Biochemist: The target is a GNAT family protein from Yimella: MSLGVEETATGRLVGDVVLFWHSEKDRSGEVGYIFHPGVRGRGYAGEAVAALLDLGFGGLGLHRIVARINELNEASVRDVERLGFRREARTVESIWFKGGWATMLEYALLEREWAPRSQIPPVR

The starting minibinder is: HPVKLVAQEKPQFQGASWLFERAADRHDDEKIRELAAKLKELEKKGLKGNEKAIKEYYKTEKKALEELLEILN

Backbone model:
Amino acid sequence: MSLGVEETATGRLVGDVVLFWHSEKDRSGEVGYIFHPGVRGRGYAGEAVAALLDLGFGGLGLHRIVARINELNEASVRDVERLGFRREARTVESIWFKGGWATMLEYALLEREWAPRSQIPPVR
Amino acid sequence: HPVKLVAQEKPQFQGASWLFERAADRHDDEKIRELAAKLKELEKKGLKGNEKAIKEYYKTEKKALEELLEILN
């Protein structure tokens, strides 16, 4: 499922987040996101992923949410680590992307690891 | 919060009815339950290539997301 990311001050759409699933039985989902170039670096990715985790865990009752990140995408790595995701795997040259093989970092978060943090405002 | 999530009618057909069934149970919400049941029927028709059912699916999914986001706010 896809959701828009709206900047609250302006009502402008600044990006999209995606929640998709791998297993209904295991209640396992995955997050992805794309932000417009002009708004990158404002902390919006971290805030939008936090809102998507509230939806996935609190709203939809998922047990586990993963993020797969190109190891060269240092901003996304910092964002998910700040949110408390654990790095669980490094998959060497596992994806063909933009004319080359990409090494992916696999991050995961459990519902029980997020629920306490959803009671505390995201990093300001 | 500097950003919020908004529901959209974007084309991504991966049947979400089971997610909204779980949401309805979790929040004891009859409106989400009705929308989840509708999504389930539209998924069956959409998998058979019914274009009207696919369009109604995205519209129904948006409504279900709006209800759920309202509960979470």
């Amino acid at each position: 499922m896809s959701l828009g990311v709206e900047e609250t001050a302006t009502g402008r759409l600044v990006g999209d987040v995606v929640l998709f699933w791998h297993s209904e039985k295991d209640r396992s989902g995955e997050v992805g996101y794309i932000f417009h170039p002009g708004v990158r670096g404002r902390g919006y990715a971290g805030e939008a992923v936090a809102a998507l985790l509230d939806l996935g865990f609190g709203g939809l009752g998922l047990h586990r949410i993963v993020a797969r990140i190109n190891e060269l995408n240092e901003a996304s790595v910092r964002d998910v680590e700040r949110l408390g995701f654990r790095r669980e795997a490094r998959t060497v040259e596992s994806i063909w992307f933009k004319g080359g093989w990409a090494t992916m970092l696999e991050y995961a978060l459990l519902e029980r690891e997020w629920a306490p943090r959803s009671q505390i405002p995201p990093v300001r | 919060h500097p950003v919020k999530l908004v529901a959209q009618e974007k084309p991504q057909f991966q049947g979400a009815s089971w997610l909204f069934e779980r949401a309805a149970d979790r929040h004891d919400d009859e409106k989400i339950r009705e929308l989840a049941a509708k999504l389930k029927e539209l998924e069956k028709k959409g998998l058979k290539g019914n274009e009207k059912a696919i369009k109604e699916y995205y519209k129904t999914e948006k409504k279900a997301l709006e209800e759920l986001l309202e509960i979470l706010n």

Where do they meet?

Structural biologist: The binder's first strand pairs with the target strand around Gly4 and Glu6. Its first and third helices cover target Trp21 and a hydrophobic patch around Leu55 and Leu60. Both the structures and the effects of each substitution come from computational prediction, not measurement.

Biochemist: What does p.Lys4Glu + p.Arg22Asn do to binding?

Structural biologist: Predicted binding weakens, and the variant has no reliable pose. Binder Lys4 originally forms a salt bridge with target Glu6, so glutamate may bring repulsion, though this pair alone cannot separate the two substitutions.

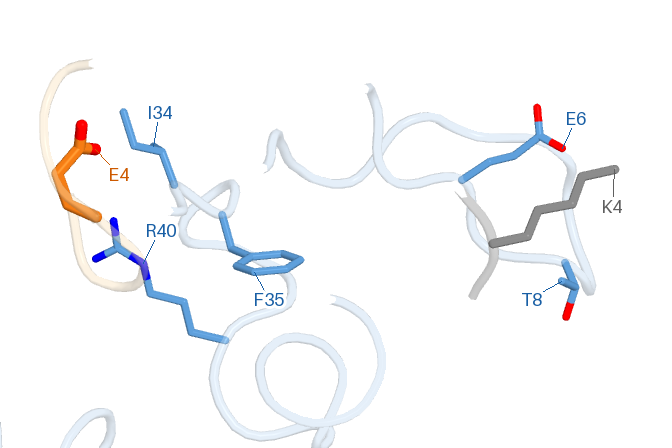
Binder p.Lys4Glu overlaid on the earlier pose, old side chain gray and new orange, with target residues including Glu6 and Thr8 in blue. Throughout, dashed lines are the polar contacts of just the one model drawn; the text goes by what most predictions agree on, which may be fewer bonds.

Biochemist: Would p.Gln14Lys + p.Arg26Phe be preferred over the parent sequence?

Structural biologist: No, the parent is predicted to bind better. Its Gln14 hydrogen-bonds to the backbone of target Trp21, while its Arg26 bonds to the backbone of target Phe57 and Gly58 and pairs with Glu111. Phenylalanine cannot make those polar contacts, which may matter, but the variant's placement is uncertain.

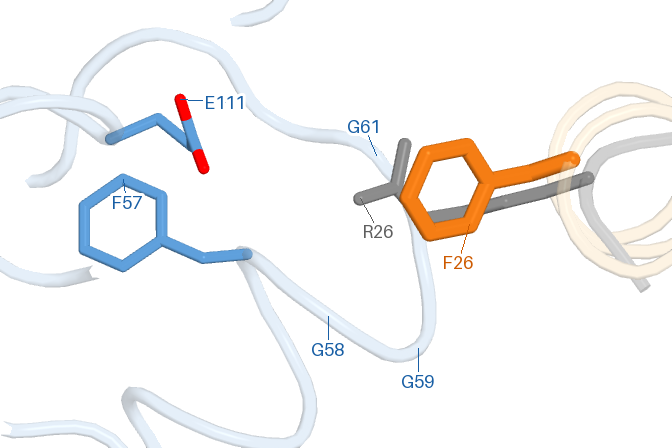
Binder p.Arg26Phe with target Phe57, Gly58 and Glu111.

Biochemist: How does predicted affinity change with p.Arg22Asn alone?

Structural biologist: It rises, making this the parent sequence. Binder Arg22 lies against target Arg27, whereas asparagine only grazes target Leu60, probably relieving repulsion between positive charges. This also points to p.Lys4Glu as the cause of the first variant's loss.

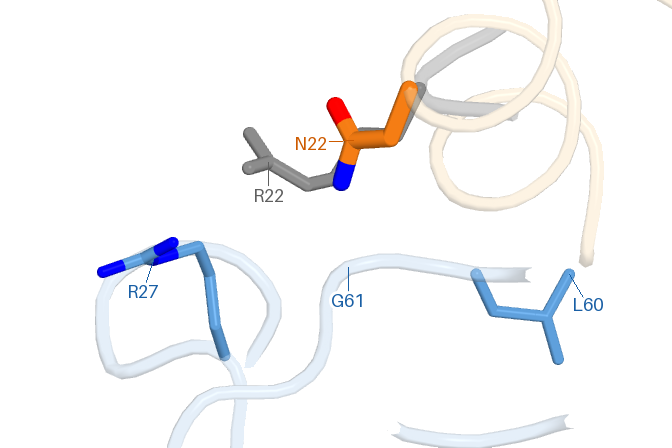
Binder p.Arg22Asn with target Arg27, Leu60 and Gly61.

Biochemist: What follows from p.Gln8Pro + p.His27Ser?

Structural biologist: Modelled binding becomes much weaker, with no dependable pose. In the parent, Gln8 hydrogen-bonds to the target backbone at Gly4, and His27 does so at Gly58 and Gly59. Proline lacks a donor and serine may be too short, so either could be responsible.

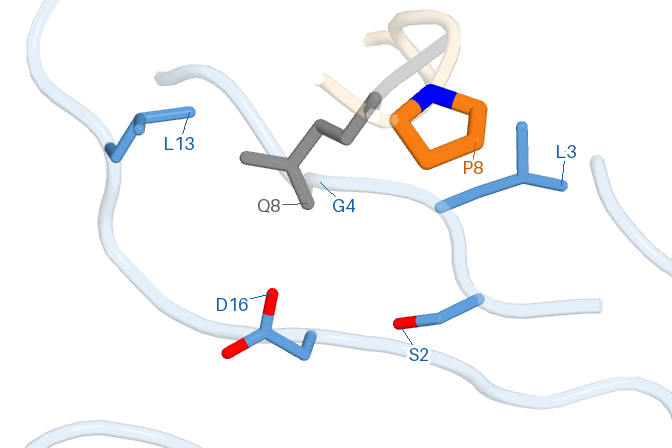
Binder p.Gln8Pro with target Leu3, Gly4 and Asp16.

Biochemist: Is p.Asp25Glu favored over the parent?

Structural biologist: No, the parent is expected to bind far better. Binder Asp25, in the first helix, has no persistent target contact, and the variant cannot be placed reliably. The contacts do not explain this loss.

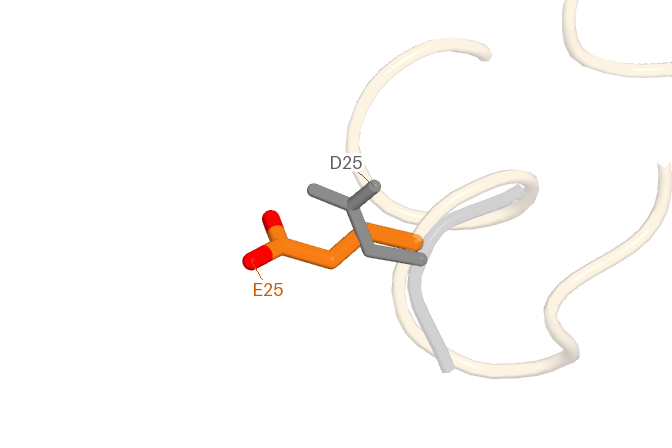
Binder p.Asp25Glu, with no target residue close enough to draw.

Biochemist: Describe the change in predicted affinity with p.His1Ser + p.Val6Ile.

Structural biologist: It falls sharply, leaving the pose unresolved. Binder His1 and Val6 use their backbones to hydrogen-bond with target Thr8 and Gly4, respectively. A larger isoleucine might disturb the strand pairing, but neither substitution is isolated.

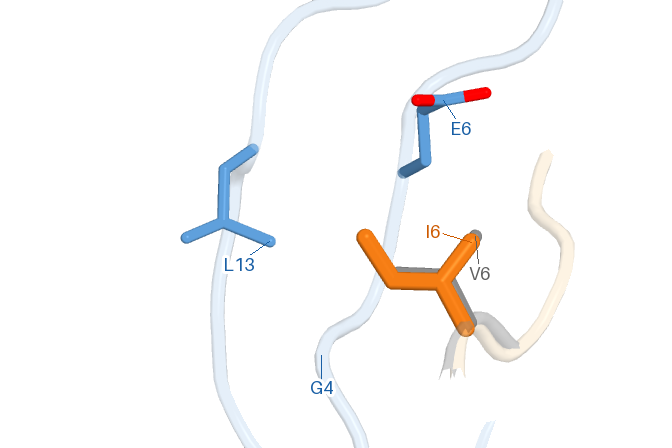
Binder p.Val6Ile with target Gly4, Glu6 and Leu13.

Biochemist: What consequence does p.Ala16Ser have?

Structural biologist: Computed binding becomes much weaker, and no trustworthy pose emerges. Binder Ala16 rests against target Trp21, where a polar hydroxyl may suit the indole ring less well than a plain methyl.

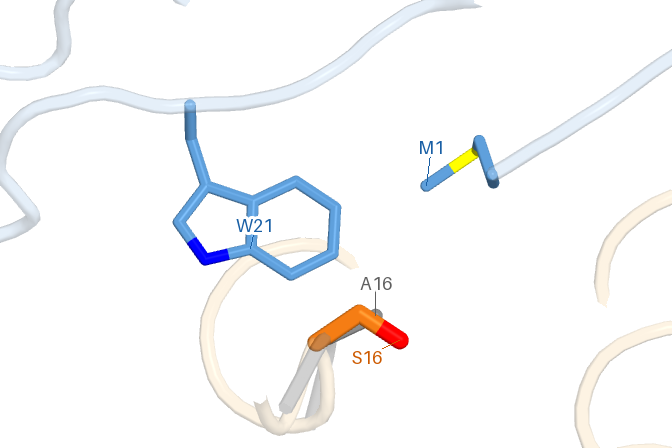
Binder p.Ala16Ser with target Met1 and Trp21.

Biochemist: Would p.Asp29Ser + p.Glu61Asn be preferred?

Structural biologist: Yes, it is predicted to bind better, and both substitutions carry forward. Before and after, binder loop position 29 makes no lasting contact and helical position 61 only brushes target Met1. Binder His1 gains contact with target Gln119, but the cause of the improvement is unclear.

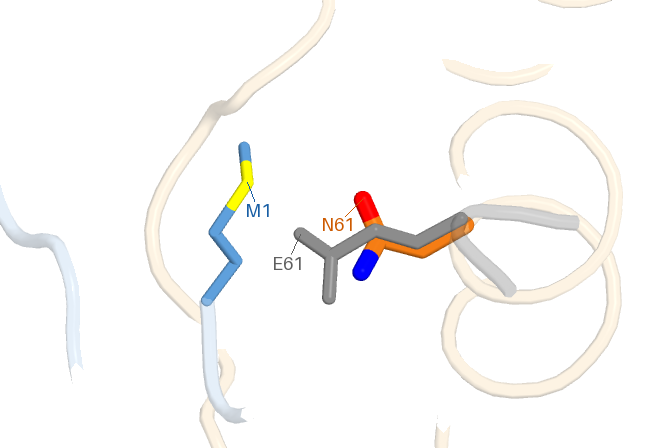
Binder p.Glu61Asn with target Met1.

Biochemist: What happens to predicted affinity with p.Ile54Glu?

Structural biologist: It rises, giving a new parent sequence. Neither residue at this position in the binder's third helix steadily touches the target, and some contacts elsewhere disappear. Glutamate may suit the helix itself, but the interface offers no explanation.

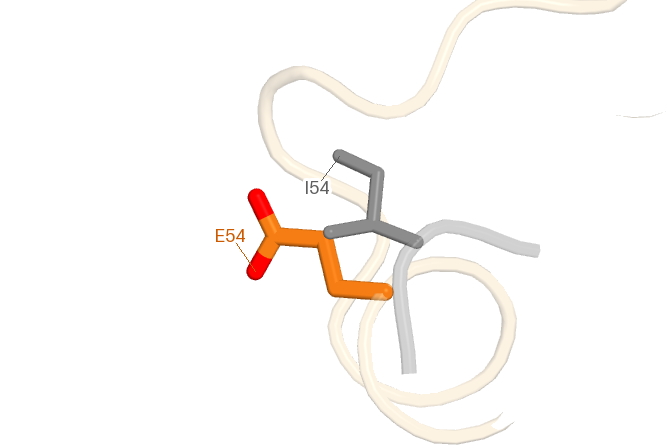
Binder p.Ile54Glu, with no target residue near enough to show.

Biochemist: How does p.His27Phe affect binding?

Structural biologist: Predicted binding is about unchanged, so the parent stays. Phenylalanine gives up histidine's hydrogen bonds to the backbone of target Gly58 and Gly59 but still lies against Gly59. New packing of binder Trp18 with target Leu62, and binder Leu72 with target Ile120, may compensate.

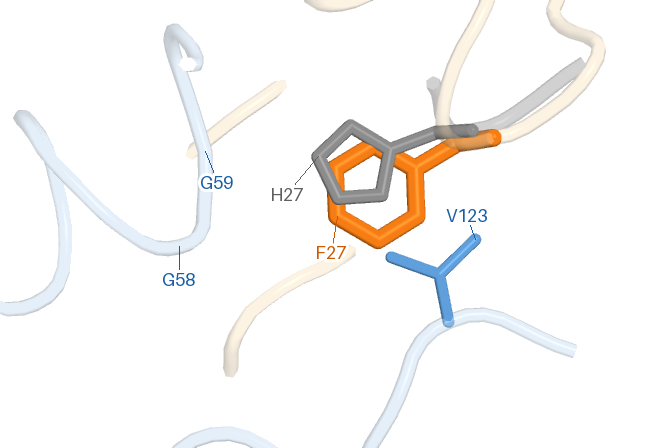
Binder p.His27Phe with target Gly58, Gly59 and Val123.

Biochemist: Would p.Leu19Arg + p.Asn22Thr engage the target better?

Structural biologist: No, the predictions strongly favor the parent. Binder position 19 keeps target Trp21 but loses Leu60, while Thr22 lacks asparagine's hydrogen bonds to target Arg27 and the Leu60 backbone. Charge in a hydrophobic patch and lost polar contacts could both contribute.

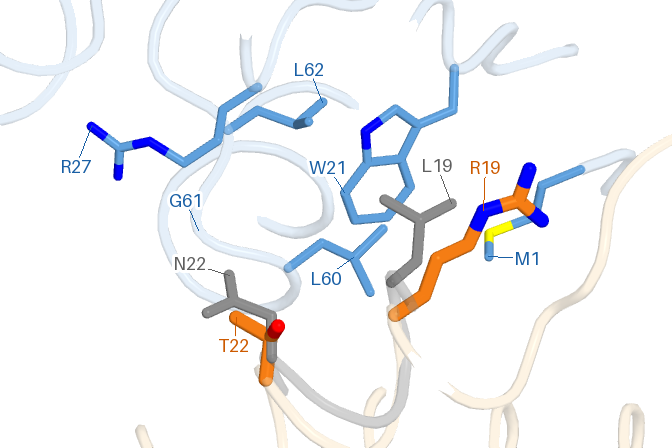
Binder p.Leu19Arg + p.Asn22Thr with target Trp21, Arg27 and Leu60.

Biochemist: How does predicted affinity respond to p.Lys4Arg + p.Leu72Trp?

Structural biologist: It drops steeply. Binder Arg4 retains lysine's contacts, including the salt bridge with target Glu6. Binder Trp72 meets target Asp54 instead of Leu55 and Gly59, suggesting a poor fit for the large ring, although its effect is not isolated.

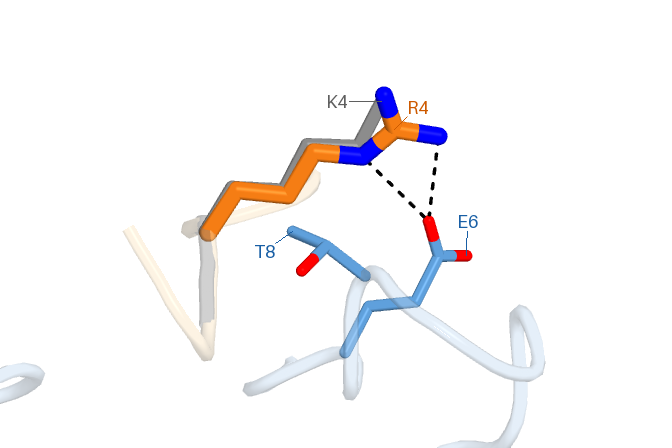
Binder p.Lys4Arg with target Glu6 and Thr8.

Biochemist: What does p.Leu68Glu do?

Structural biologist: Modelled binding becomes far weaker, with no credible pose. Binder Leu68, in the third helix, nestles against target Leu55, Gly59 and Leu60. Burying a carboxylate there is probably costly.

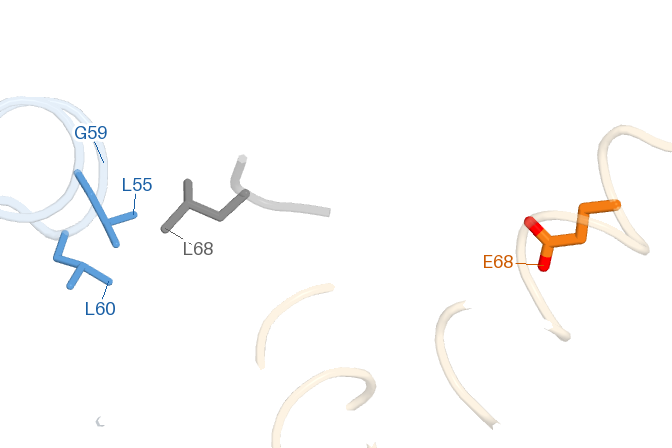
Binder p.Leu68Glu overlaid on the earlier pose, with target Leu55, Gly59 and Leu60.

Biochemist: Is p.Ala23Arg + p.Leu68Met preferable to the parent?

Structural biologist: No, it is predicted to bind far worse. Binder Arg23 keeps alanine's contact with target Leu60 and adds others, including a salt bridge to Glu24, while binder Met68 keeps leucine's partners. However, binder Phe20 loses target Met1 and Leu60, so either longer side chain may disrupt neighboring packing.

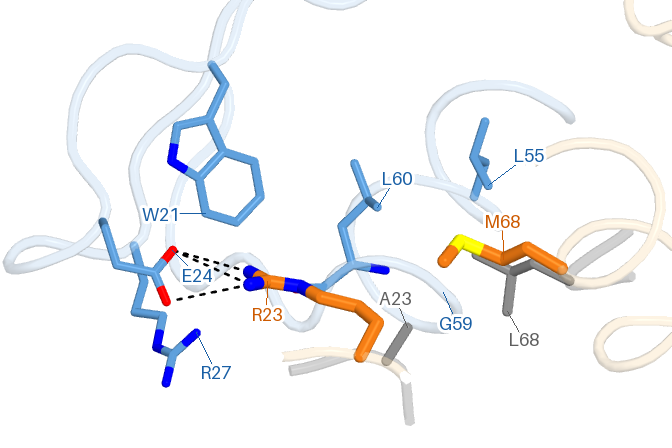
Binder p.Ala23Arg + p.Leu68Met with target Trp21, Glu24, Leu55 and Leu60.

Biochemist: Describe predicted affinity after p.Lys4Glu + p.Leu68Phe.

Structural biologist: It falls a long way. Binder Glu4 keeps the backbone hydrogen bond to target Glu6 but loses the salt bridge. Binder Phe68 touches the same residues as leucine, yet binder Phe20 again loses target Met1 and Leu60. Either substitution could contribute.

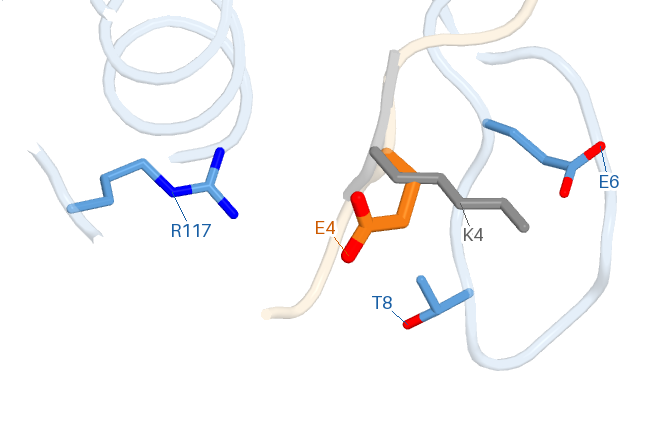
Binder p.Lys4Glu with target Glu6, Thr8 and Arg117.

Biochemist: And the consequence of p.Leu68Phe alone?

Structural biologist: Predicted binding is much weaker. The ring still meets target Leu55, Gly59 and Leu60, but binder Phe20 loses target Leu60, and binder Arg26 loses its salt bridge to target Glu111. Hydrophobicity alone seems insufficient here, and leucine's shape probably matters.

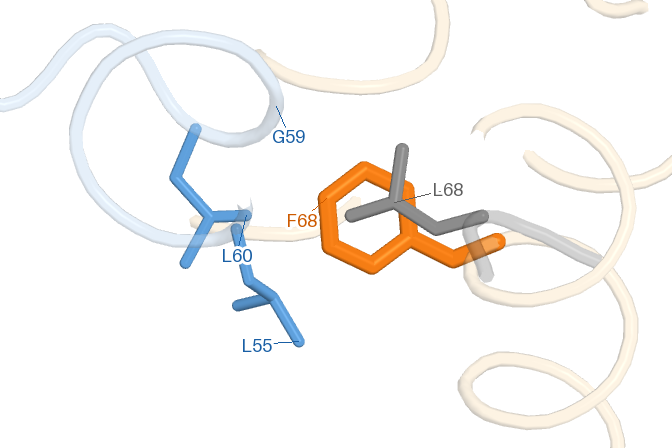
Binder p.Leu68Phe with target Leu55, Gly59 and Leu60.

Biochemist: Would p.His1Gly + p.His27Phe be preferred?

Structural biologist: Yes, it is expected to bind better and becomes the parent sequence. Binder Gly1 keeps the backbone hydrogen bond to target Thr8. Binder Phe27 loses histidine's hydrogen bonds, stays on target Gly59 and reaches Val123. Since p.His27Phe alone is about neutral, the gain appears to need p.His1Gly, by itself or in combination.

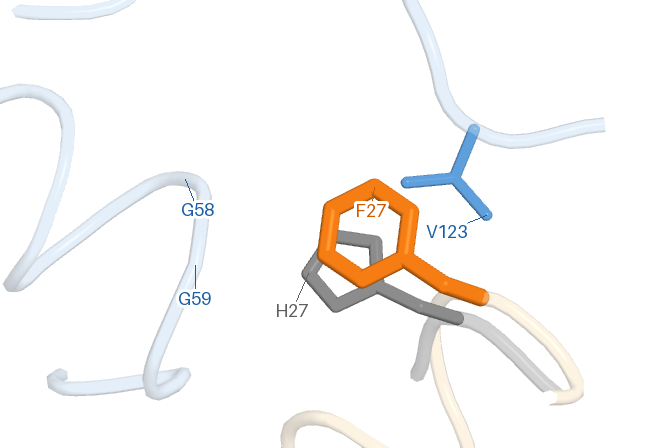
Binder p.His27Phe with target Gly58, Gly59 and Val123.

Biochemist: How does predicted affinity change with p.Leu19Met + p.Leu68Thr?

Structural biologist: It falls. Binder Met19 keeps target Trp21 and Leu60 but loses Leu62, while binder Thr68 merely skims target Leu55 and loses Gly59 and Leu60. Reduced hydrophobic packing at either position is a plausible cause.

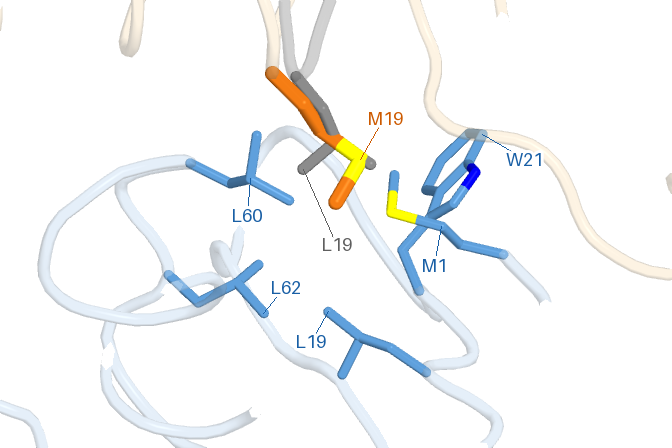
Binder p.Leu19Met with target Trp21, Leu60 and Leu62.

Biochemist: Which design is best overall?

Structural biologist: The one carrying p.His1Gly + p.Arg22Asn + p.His27Phe + p.Asp29Ser + p.Ile54Glu + p.Glu61Asn. It is predicted to bind far better than the start, with a confidently modelled interface.

Its sequence is: GPVKLVAQEKPQFQGASWLFENAADRFDSEKIRELAAKLKELEKKGLKGNEKAEKEYYKTNKKALEELLEILN

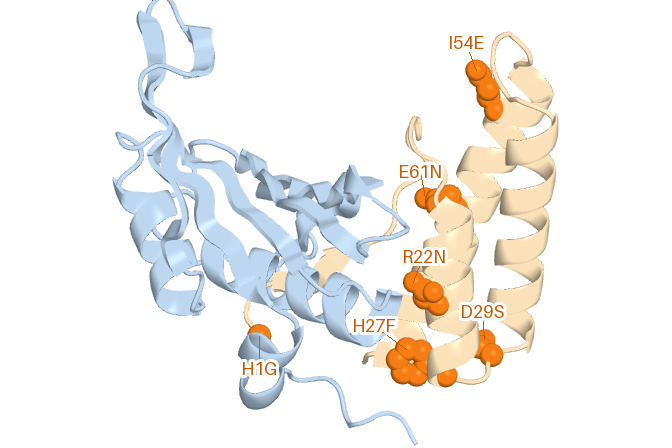
The final complex, target pale blue and binder pale orange, with side chains that differ from the start as orange spheres.

Biochemist: What does this target want from a binder?

Structural biologist: The predictions favor a binder strand paired along target Gly4 to Thr8, with nonpolar Val3 and Leu5 against the target helix and positive Lys4 facing target Glu6. On the binder's helices, they favor small Ala16 against target Trp21, and hydrophobic Leu19, Phe20, Leu68 and Leu72 over the patch around target Leu55 and Leu60. The case for leucine is clearest at 68, where both glutamate and phenylalanine fare much worse alone.

They also favor neutral asparagine at binder position 22, glycine at 1 together with phenylalanine at 27, and, for reasons the contacts leave open, Asp25, Glu54 and the Ser29 and Asn61 pair. They argue against like charges facing target Glu6 or Arg27, and against polar or oversized side chains in the hydrophobic contacts, even when a variant gains new interactions.